The binder covers a patch of loops, short strands and helical segments on an NlpC/P60 family protein from Nocardiopsaceae, a surface rich in tyrosines and small polar residues. It is a 73-residue minibinder that presents mainly its second helix, with help from the third. All structures and effects on binding here are computed rather than measured.

Target: MCAALSVAGLGGAAPAAAAQAKATKAVDFAKAQLGKPYRYGGNGPSSYDCSGLVKRSYRSAGVSLSRTTQAQYRQGRSVARSHLRPGDLVFFYRGPSHVGMYVGGGKMVHAPSSGKRIKVERMAGHYNGSMVGARRVA

Starting binder: DRAFFRRLRDIIEARKGEISEPVHDRVMHEIFMALHDPGATVEVFLAIVRMLAEENEDVVRAARRAYREYRRQ

Predicted structure:
């Protein structure tokens, strides 16, 4: 099929554009959950835990993720911290025990812990020293 | 409140083999967050108890004993 010459100008960009569109949808979904409470085991729509928010956000984009933080850490491809893009999953602490979704500018959207609400915050302070890796799942 | 969460951390670490790794890691994360951003002590403790109750009653009992001792002080 010789349409590949037209698509070859788009071919290298088209898979990247589709992946970016999915990541954007997931980020938009997660940001729409701002202010909702963290709850251990939460899957939405009223409350989420860290991996529940990530899973539900990517489901809105047609990407299937595992339920647990540890299983999510084994999905997709590894991403160096210096190469993070919005929608990449960022993982923290031993296990890892926590996951957020990178939104650019050194910030993530996440469901932090009991007694707190879904928020966007800088990956600074104790997050900066405890990041164990990142995954690109779209 | 920090003294309580330090005590709870020690209990959970000593009993690591009695708890599945994912639950142990999540409980330790909850404790870590409470130590760095205190407040809502009862809410955090009850969340930890719920996590532990799915795993091992002896660990729950130890955590509750530590909480009772904290409340008496």
């Amino acid at each position: 099929m010789c349409a590949a010459l037209s698509v070859a100008g788009l071919g290298g960009a088209a898979p990247a554009a589709a992946a970016q569109a999915k990541a954007t949808k997931a980020v938009d979904f997660a940001k729409a959950q701002l202010g909702k409470p963290y709850r251990y085991g939460g899957n939405g729509p009223s409350s989420y835990d860290c991996s529940g928010l990530v899973k539900r956000s990517y489901r809105s984009a047609g990407v299937s993720l595992s339920r647990t933080t540890q299983a999510q850490y084994r999905q997709g491809r590894s991403v160096a911290r210096s190469h993070l893009r919005p929608g990449d999953l960022v993982f923290f602490y031993r296990g890892p025990s926590h996951v957020g979704m990178y939104v650019g500018g050194g910030k993530m959207v996440h469901a932090p812990s009991s007694g707190k609400r879904i928020k966007v915050e800088r990956m600074a302070g104790h997050y900066n020293g405890s990041m164990v890796g990142a995954r690109r799942v779209a | 409140d920090r003294a309580f969460f330090r005590r709870l951390r020690d209990i959970i670490e000593a009993r690591k083999g009695e708890i599945s790794e994912p639950v142990h890691d999540r409980v330790m994360h909850e404790i870590f967050m409470a130590l760095h951003d205190p407040g809502a002590t009862v809410e955090v403790f009850l969340a930890i108890v719920r996590m532990l109750a799915e795993e091992n009653e002896d660990v729950v009992r130890a955590a509750r004993r530590a909480y009772r001792e904290y409340r008496r002080q």

The starting binder serves as the working design, and substitutions are always in the binder. The first mutant is Asp25→Thr + His29→Thr + Asp37→Gln. Asp25 and Asp37 form salt bridges with target Arg94 and Lys116, and His29 rests against target Tyr93 and His98. Computed binding stays about level, and the mutant is set aside. Thr25 and Thr29 reach target Ser97 while Gln37 hydrogen-bonds to Lys116, perhaps offsetting the lost bridges.

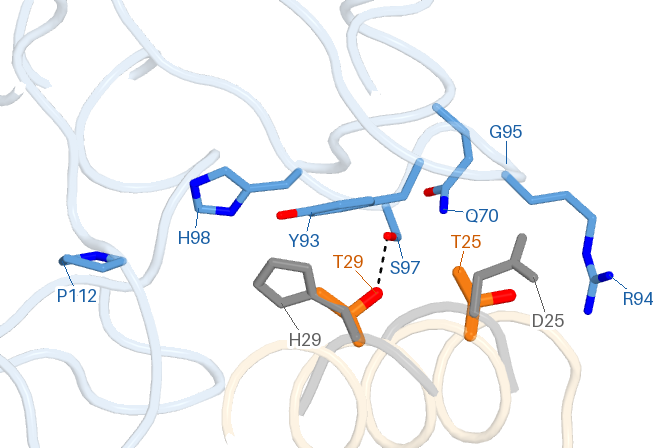
His29→Thr and Asp25→Thr near target Tyr93, Arg94, Ser97 and His98, with old side chains gray, new ones orange and target residues blue. These views use one predicted model apiece and draw its polar contacts as dashes; some don't hold up in repeat predictions, and the text doesn't count them.

Asp25→Thr + Met33→Leu alters the partner of target Arg94 and a methionine lying against target Ser113 and His126. The pair is predicted to weaken binding sharply and is dropped. No reliable pose emerges. Thr25 was tolerated before, so suspicion falls on the shorter, branched leucine.

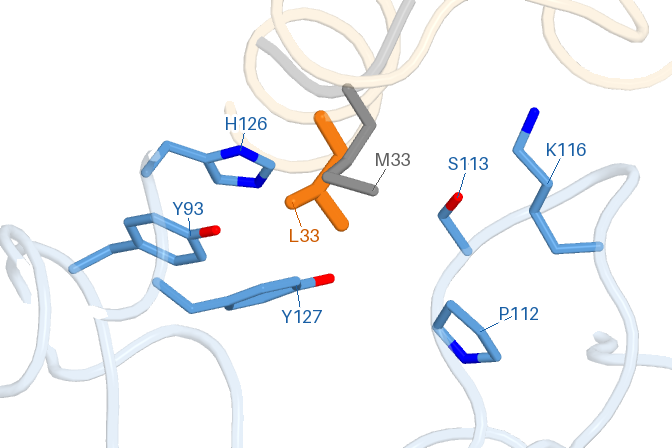
Met33→Leu among target Tyr93, Ser113 and His126.

In Lys16→Arg + Glu30→Gln + Val44→Ile, the lysine sits near the like charge of target Arg94. Glu30 hydrogen-bonds to the side chain and backbone of target Ser114, which Val44 grazes. Computed binding falls steeply, and the working design stands. The complex cannot be placed with confidence. Glutamine may accept those hydrogen bonds less well, but any of the substitutions could be responsible.

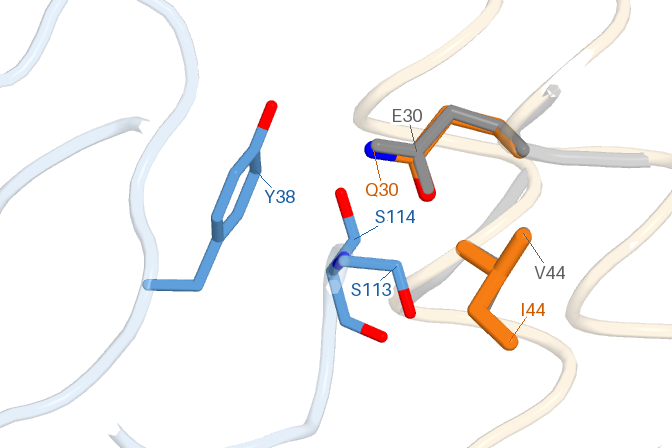
Glu30→Gln and Val44→Ile by target Ser113 and Ser114, overlaid on the working design's pose.

Next comes Arg26→Lys + Phe32→Arg + Leu46→Glu. Arg26 hydrogen-bonds to target Tyr38, His98 and nearby backbone, Phe32 touches target Tyr93 and His126, and Leu46 has no lasting contact. The combination is predicted to strengthen binding and becomes the working design. Lys26 bonds to target Thr69 and the Ser97 backbone, and Arg32 keeps Tyr93. Binder His29 now bonds to His98, and binder Glu21 pairs with target Arg94. This rearrangement may help, though no substitution can be credited alone.

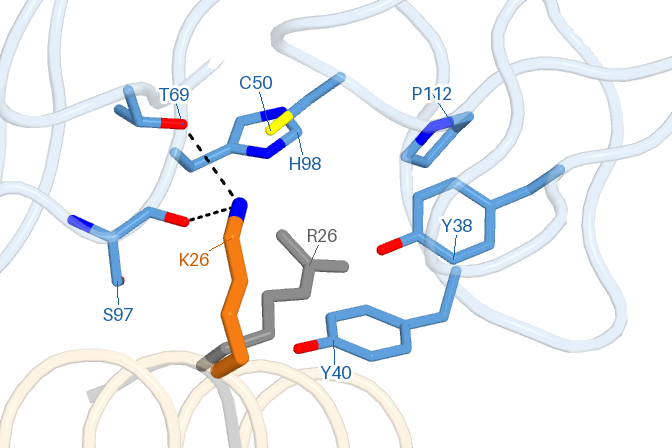
Arg26→Lys amid target Tyr38, Tyr40, Thr69, Ser97 and His98.

Pro22→Met + His29→Tyr replaces a proline that brushes target Gln70 and a histidine bonded to target His98 and the Pro112 backbone. Computed binding goes up, and both are kept. Met22 settles against Gln70. Tyr29 preserves the histidine's bonds, adds one to target Tyr127 and lies against target Tyr93. The larger ring with its polar tip plausibly fills this aromatic site better.

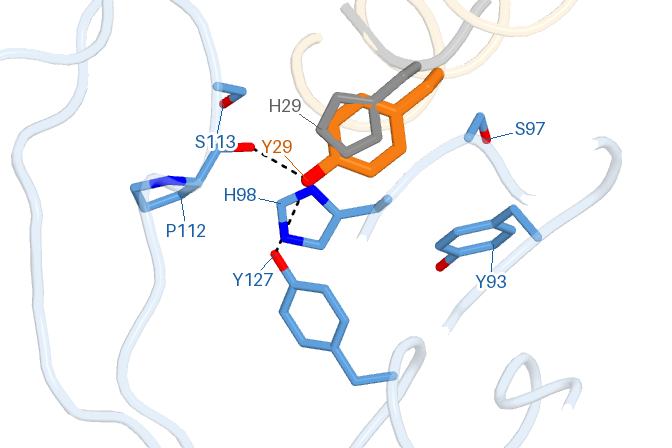
His29→Tyr among target Tyr93, His98, Pro112 and Tyr127.

On the third helix, Ala47→Trp + Met51→Ile changes an alanine just within reach of target Ser114 and a methionine resting on target Tyr40. Predicted binding weakens greatly, so neither is retained. Trp47 meets target Arg39 and Ser114, and Ile51 still touches Tyr40. The contacts do not explain the loss, though crowding by tryptophan is possible.

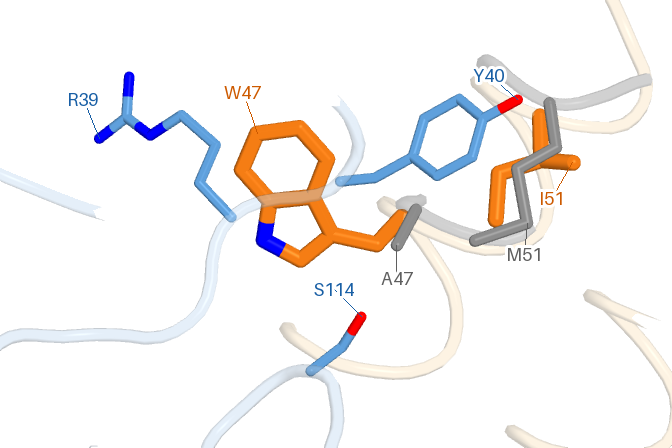
Ala47→Trp and Met51→Ile beside target Arg39, Tyr40 and Ser114.

Arg32→Tyr + Ala47→Gly involves the arginine against target Tyr93 and that same alanine. Computed binding hardly moves, and the working design is unchanged. Tyr32 adds target His126, but binder His36 loses it and binder Met33 loses Tyr93, suggesting a mere exchange of contacts.

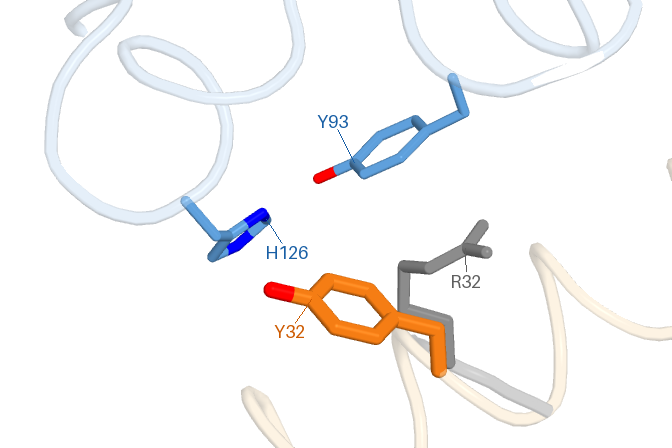
Arg32→Tyr next to target Tyr93 and His126.

With His24→Arg + Ala40→His, the old histidine has no stable partner, and the alanine, in a binder loop, skims target Gly115. This mutant is predicted to strengthen binding and is carried forward. His40 lies against Gly115 and hydrogen-bonds to its backbone, which glycine leaves accessible. That seems the likelier benefit, since Arg24 sits near the like charge of target Arg94. Binder Glu54 also reaches target Tyr40.

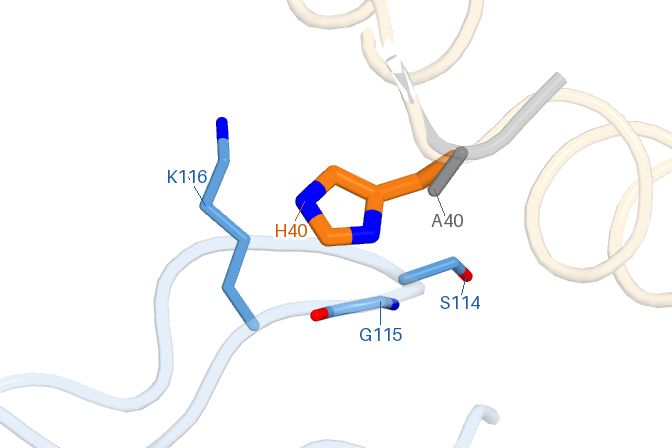
Ala40→His along target Ser114, Gly115 and Lys116.

Tyr29→Phe + Glu43→Asp removes the hydroxyl from the ring bonded to target His98 and the Pro112 backbone, and shortens a glutamate touching target Gly115. Computed binding goes down, and the mutant is discarded. Asp43 still meets Gly115, while Phe29 keeps its contact with target Tyr93 and His98 but loses the hydrogen bonds. The missing hydroxyl is the likely cause.

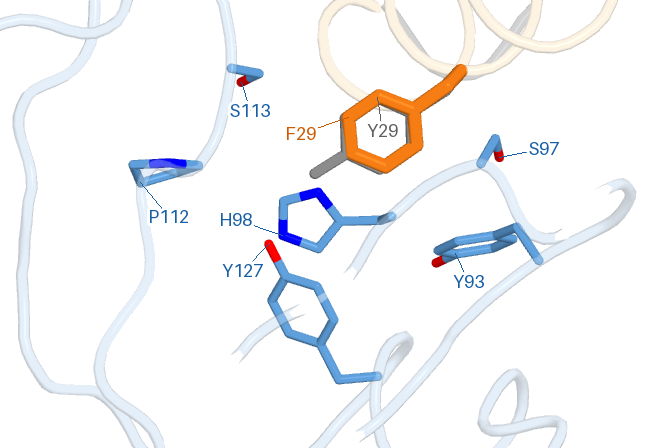
Tyr29→Phe facing target Tyr93, His98 and Pro112.

Before Met33→Leu + Glu54→Phe, the methionine spans target Tyr93, Ser113 and His126, and the glutamate hydrogen-bonds to target Tyr40. The prediction is for far weaker binding, and the pair is rejected. Again a Leu33 mutant yields no dependable pose. Methionine's flexible reach may be needed, although Phe54 could contribute.

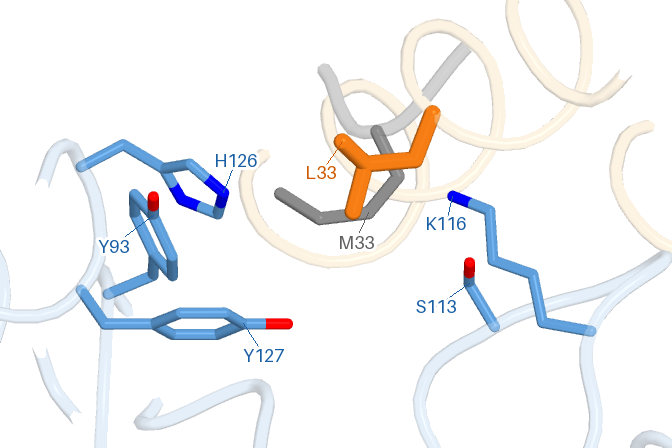
Met33→Leu near target Tyr93, Ser113 and His126, superimposed on the working design's pose.

Asp25→Trp + His40→Ser exchanges an aspartate against target Arg94 and the histidine bonded to target Gly115. It is predicted to weaken binding and is not kept. Trp25 covers Arg94 and target Gly95, but Ser40 makes no steady contact. Serine is probably too short, and removing an acid beside Arg94 may add to the cost.

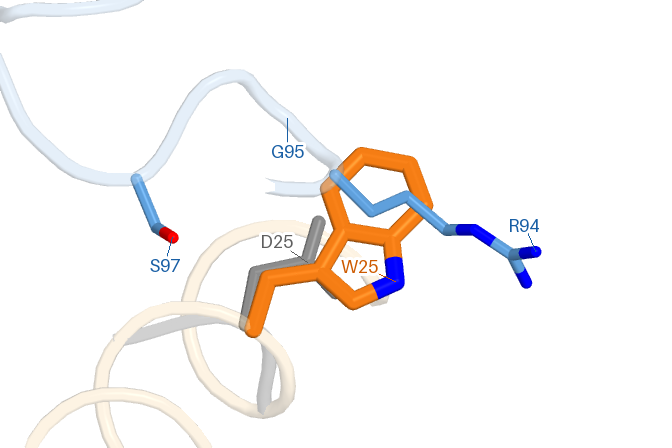
Asp25→Trp by target Arg94, Gly95 and Ser97.

Glu43→Asp + Glu54→Asp shortens the acids touching target Gly115 and Tyr40, respectively. Computed binding is essentially unchanged, and the glutamates stay. Asp43 holds its contact while Asp54 lets go, so the bond to Tyr40 appears dispensable. Tolerance of Asp43 also points to Phe29 as the cause of the earlier loss.

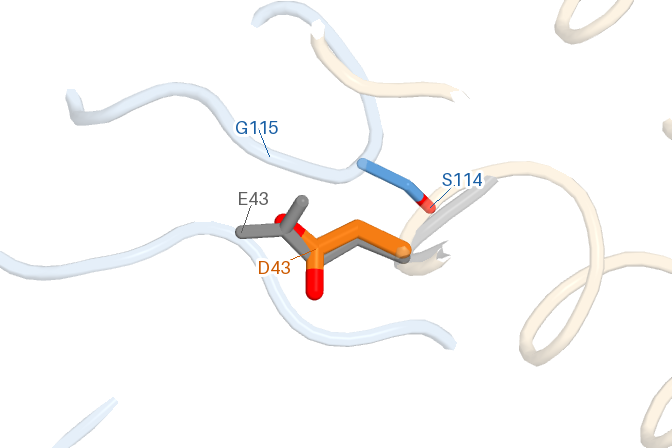
Glu43→Asp beside target Ser114 and Gly115.

Tyr29→His + Arg50→Asp restores the original residue at the site formed by target Tyr93, His98 and Pro112, and reverses a charge near target Arg39. Computed binding drops a long way, leaving the working design in place. Asp50 finds no partner. His29 retains the hydrogen bonds but loses Tyr93, and binder Met22 slips off target Gln70. Tyrosine's size probably matters alongside its hydroxyl, though Asp50 may share the blame.

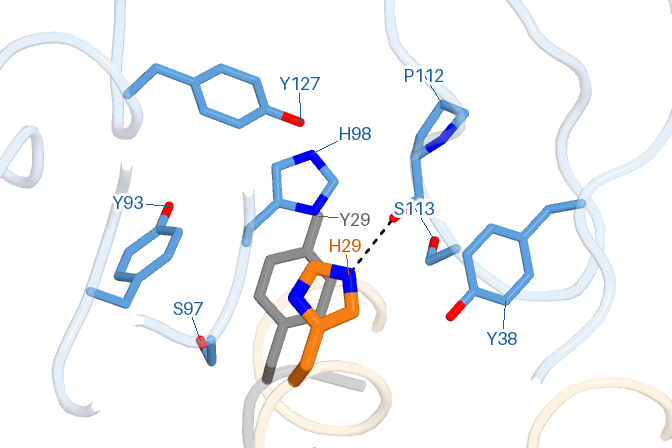
Tyr29→His surrounded by target Tyr93, His98, Pro112 and Tyr127.

In Asp25→Thr + Val44→Asn, the old residues lean on target Arg94 and Ser114, respectively. Predicted binding goes down, and neither is adopted. Thr25 turns to target Gln70 and Gly95. Asn44 scarcely reaches Ser114, and binder Glu30 loses its close fit there. Since Thr25 once appeared without net cost, looser packing around Ser114 is a plausible cause.

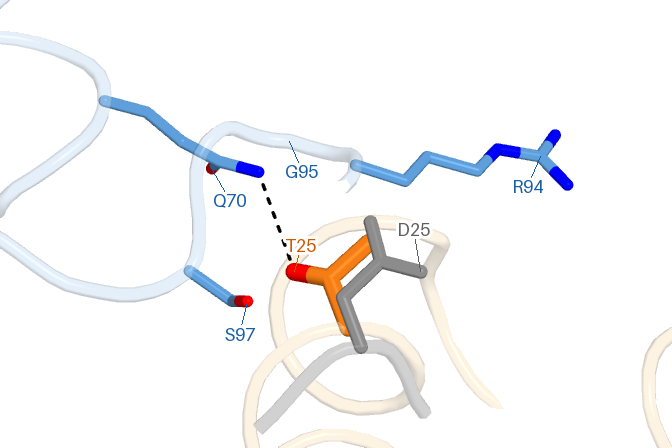
Asp25→Thr near target Gln70, Arg94 and Gly95.

Lys26→Tyr + Arg32→Ile replaces a lysine that now only grazes target Tyr40 and Ser97, and the arginine on target Tyr93. Computed binding rises, making this the working design. Ile32 keeps Tyr93. Tyr26 nestles against target Thr69, Gln70 and Ser97, hydrogen-bonding to Gln70 and to the side chain and backbone of Thr69. A rigid ring with a hydroxyl seems well suited to this polar patch, though its effect is not isolated.

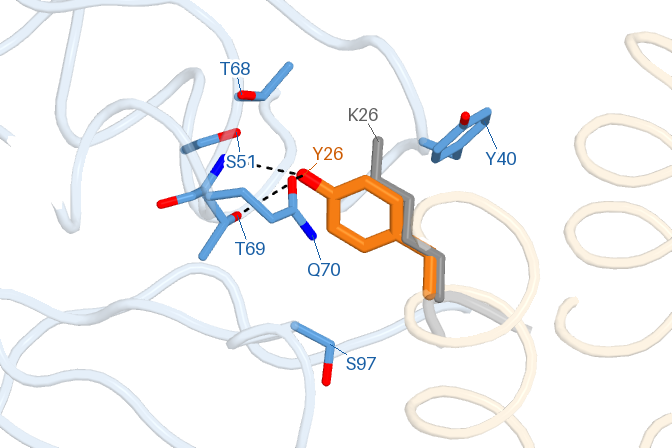
Lys26→Tyr among target Tyr40, Thr69, Gln70 and Ser97.

Arg24→Thr + Tyr26→Leu + Glu43→Tyr alters the arginine near target Arg94, the tyrosine bonded to target Thr69 and Gln70, and the glutamate against target Ser114 and Gly115. It is predicted to weaken binding severely and is dropped. Thr24 has no steady partner, and Tyr43 keeps only Gly115. Leu26 makes glancing contacts and its side chain cannot hydrogen-bond, which probably accounts for much of the loss.

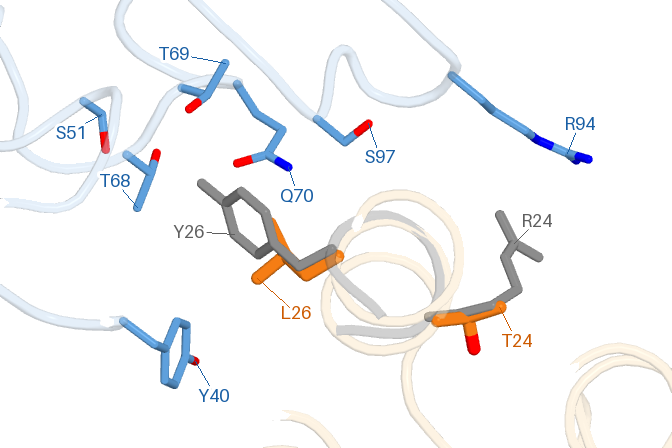
Tyr26→Leu and Arg24→Thr near target Thr69, Gln70, Arg94 and Ser97.

The best design overall is the Lys26→Tyr + Arg32→Ile mutant. Relative to the start it carries Pro22→Met + His24→Arg + Arg26→Tyr + His29→Tyr + Phe32→Ile + Ala40→His + Leu46→Glu. Its modelled interface is confident, and it is predicted to bind far more strongly.

Final binder: DRAFFRRLRDIIEARKGEISEMVRDYVMYEIIMALHDPGHTVEVFEAIVRMLAEENEDVVRAARRAYREYRRQ

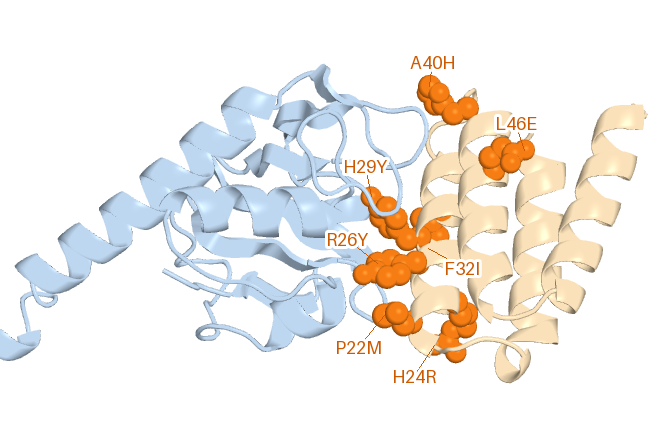
The final complex, with the target pale blue, the binder pale orange and side chains that differ from the start as orange spheres.

For this target, the predictions favor a helix bearing rings that both fill space and hydrogen-bond: binder Tyr26 at target Thr69 and Gln70, and binder Tyr29 at target Tyr93, His98 and Pro112. They favor flexible methionines at binder position 33, across target Tyr93, Ser113 and His126, and at 22, against target Gln70. The target loop from Ser114 to Lys116 appears to suit polar partners, supplied by binder Glu30, His40 and Asp37, with Val44 close alongside. Binder Asp25 complements target Arg94, while positions 32, 43 and 54 tolerate some variation.

Because substitutions came in groups, the cautions are inferences. The predictions disfavor leucine at binder positions 26 or 33, phenylalanine or histidine in place of Tyr29, and a short side chain at 40. They also argue against disturbing Glu30 and Val44, or combining a bulky residue at 47 with a branched one at 51.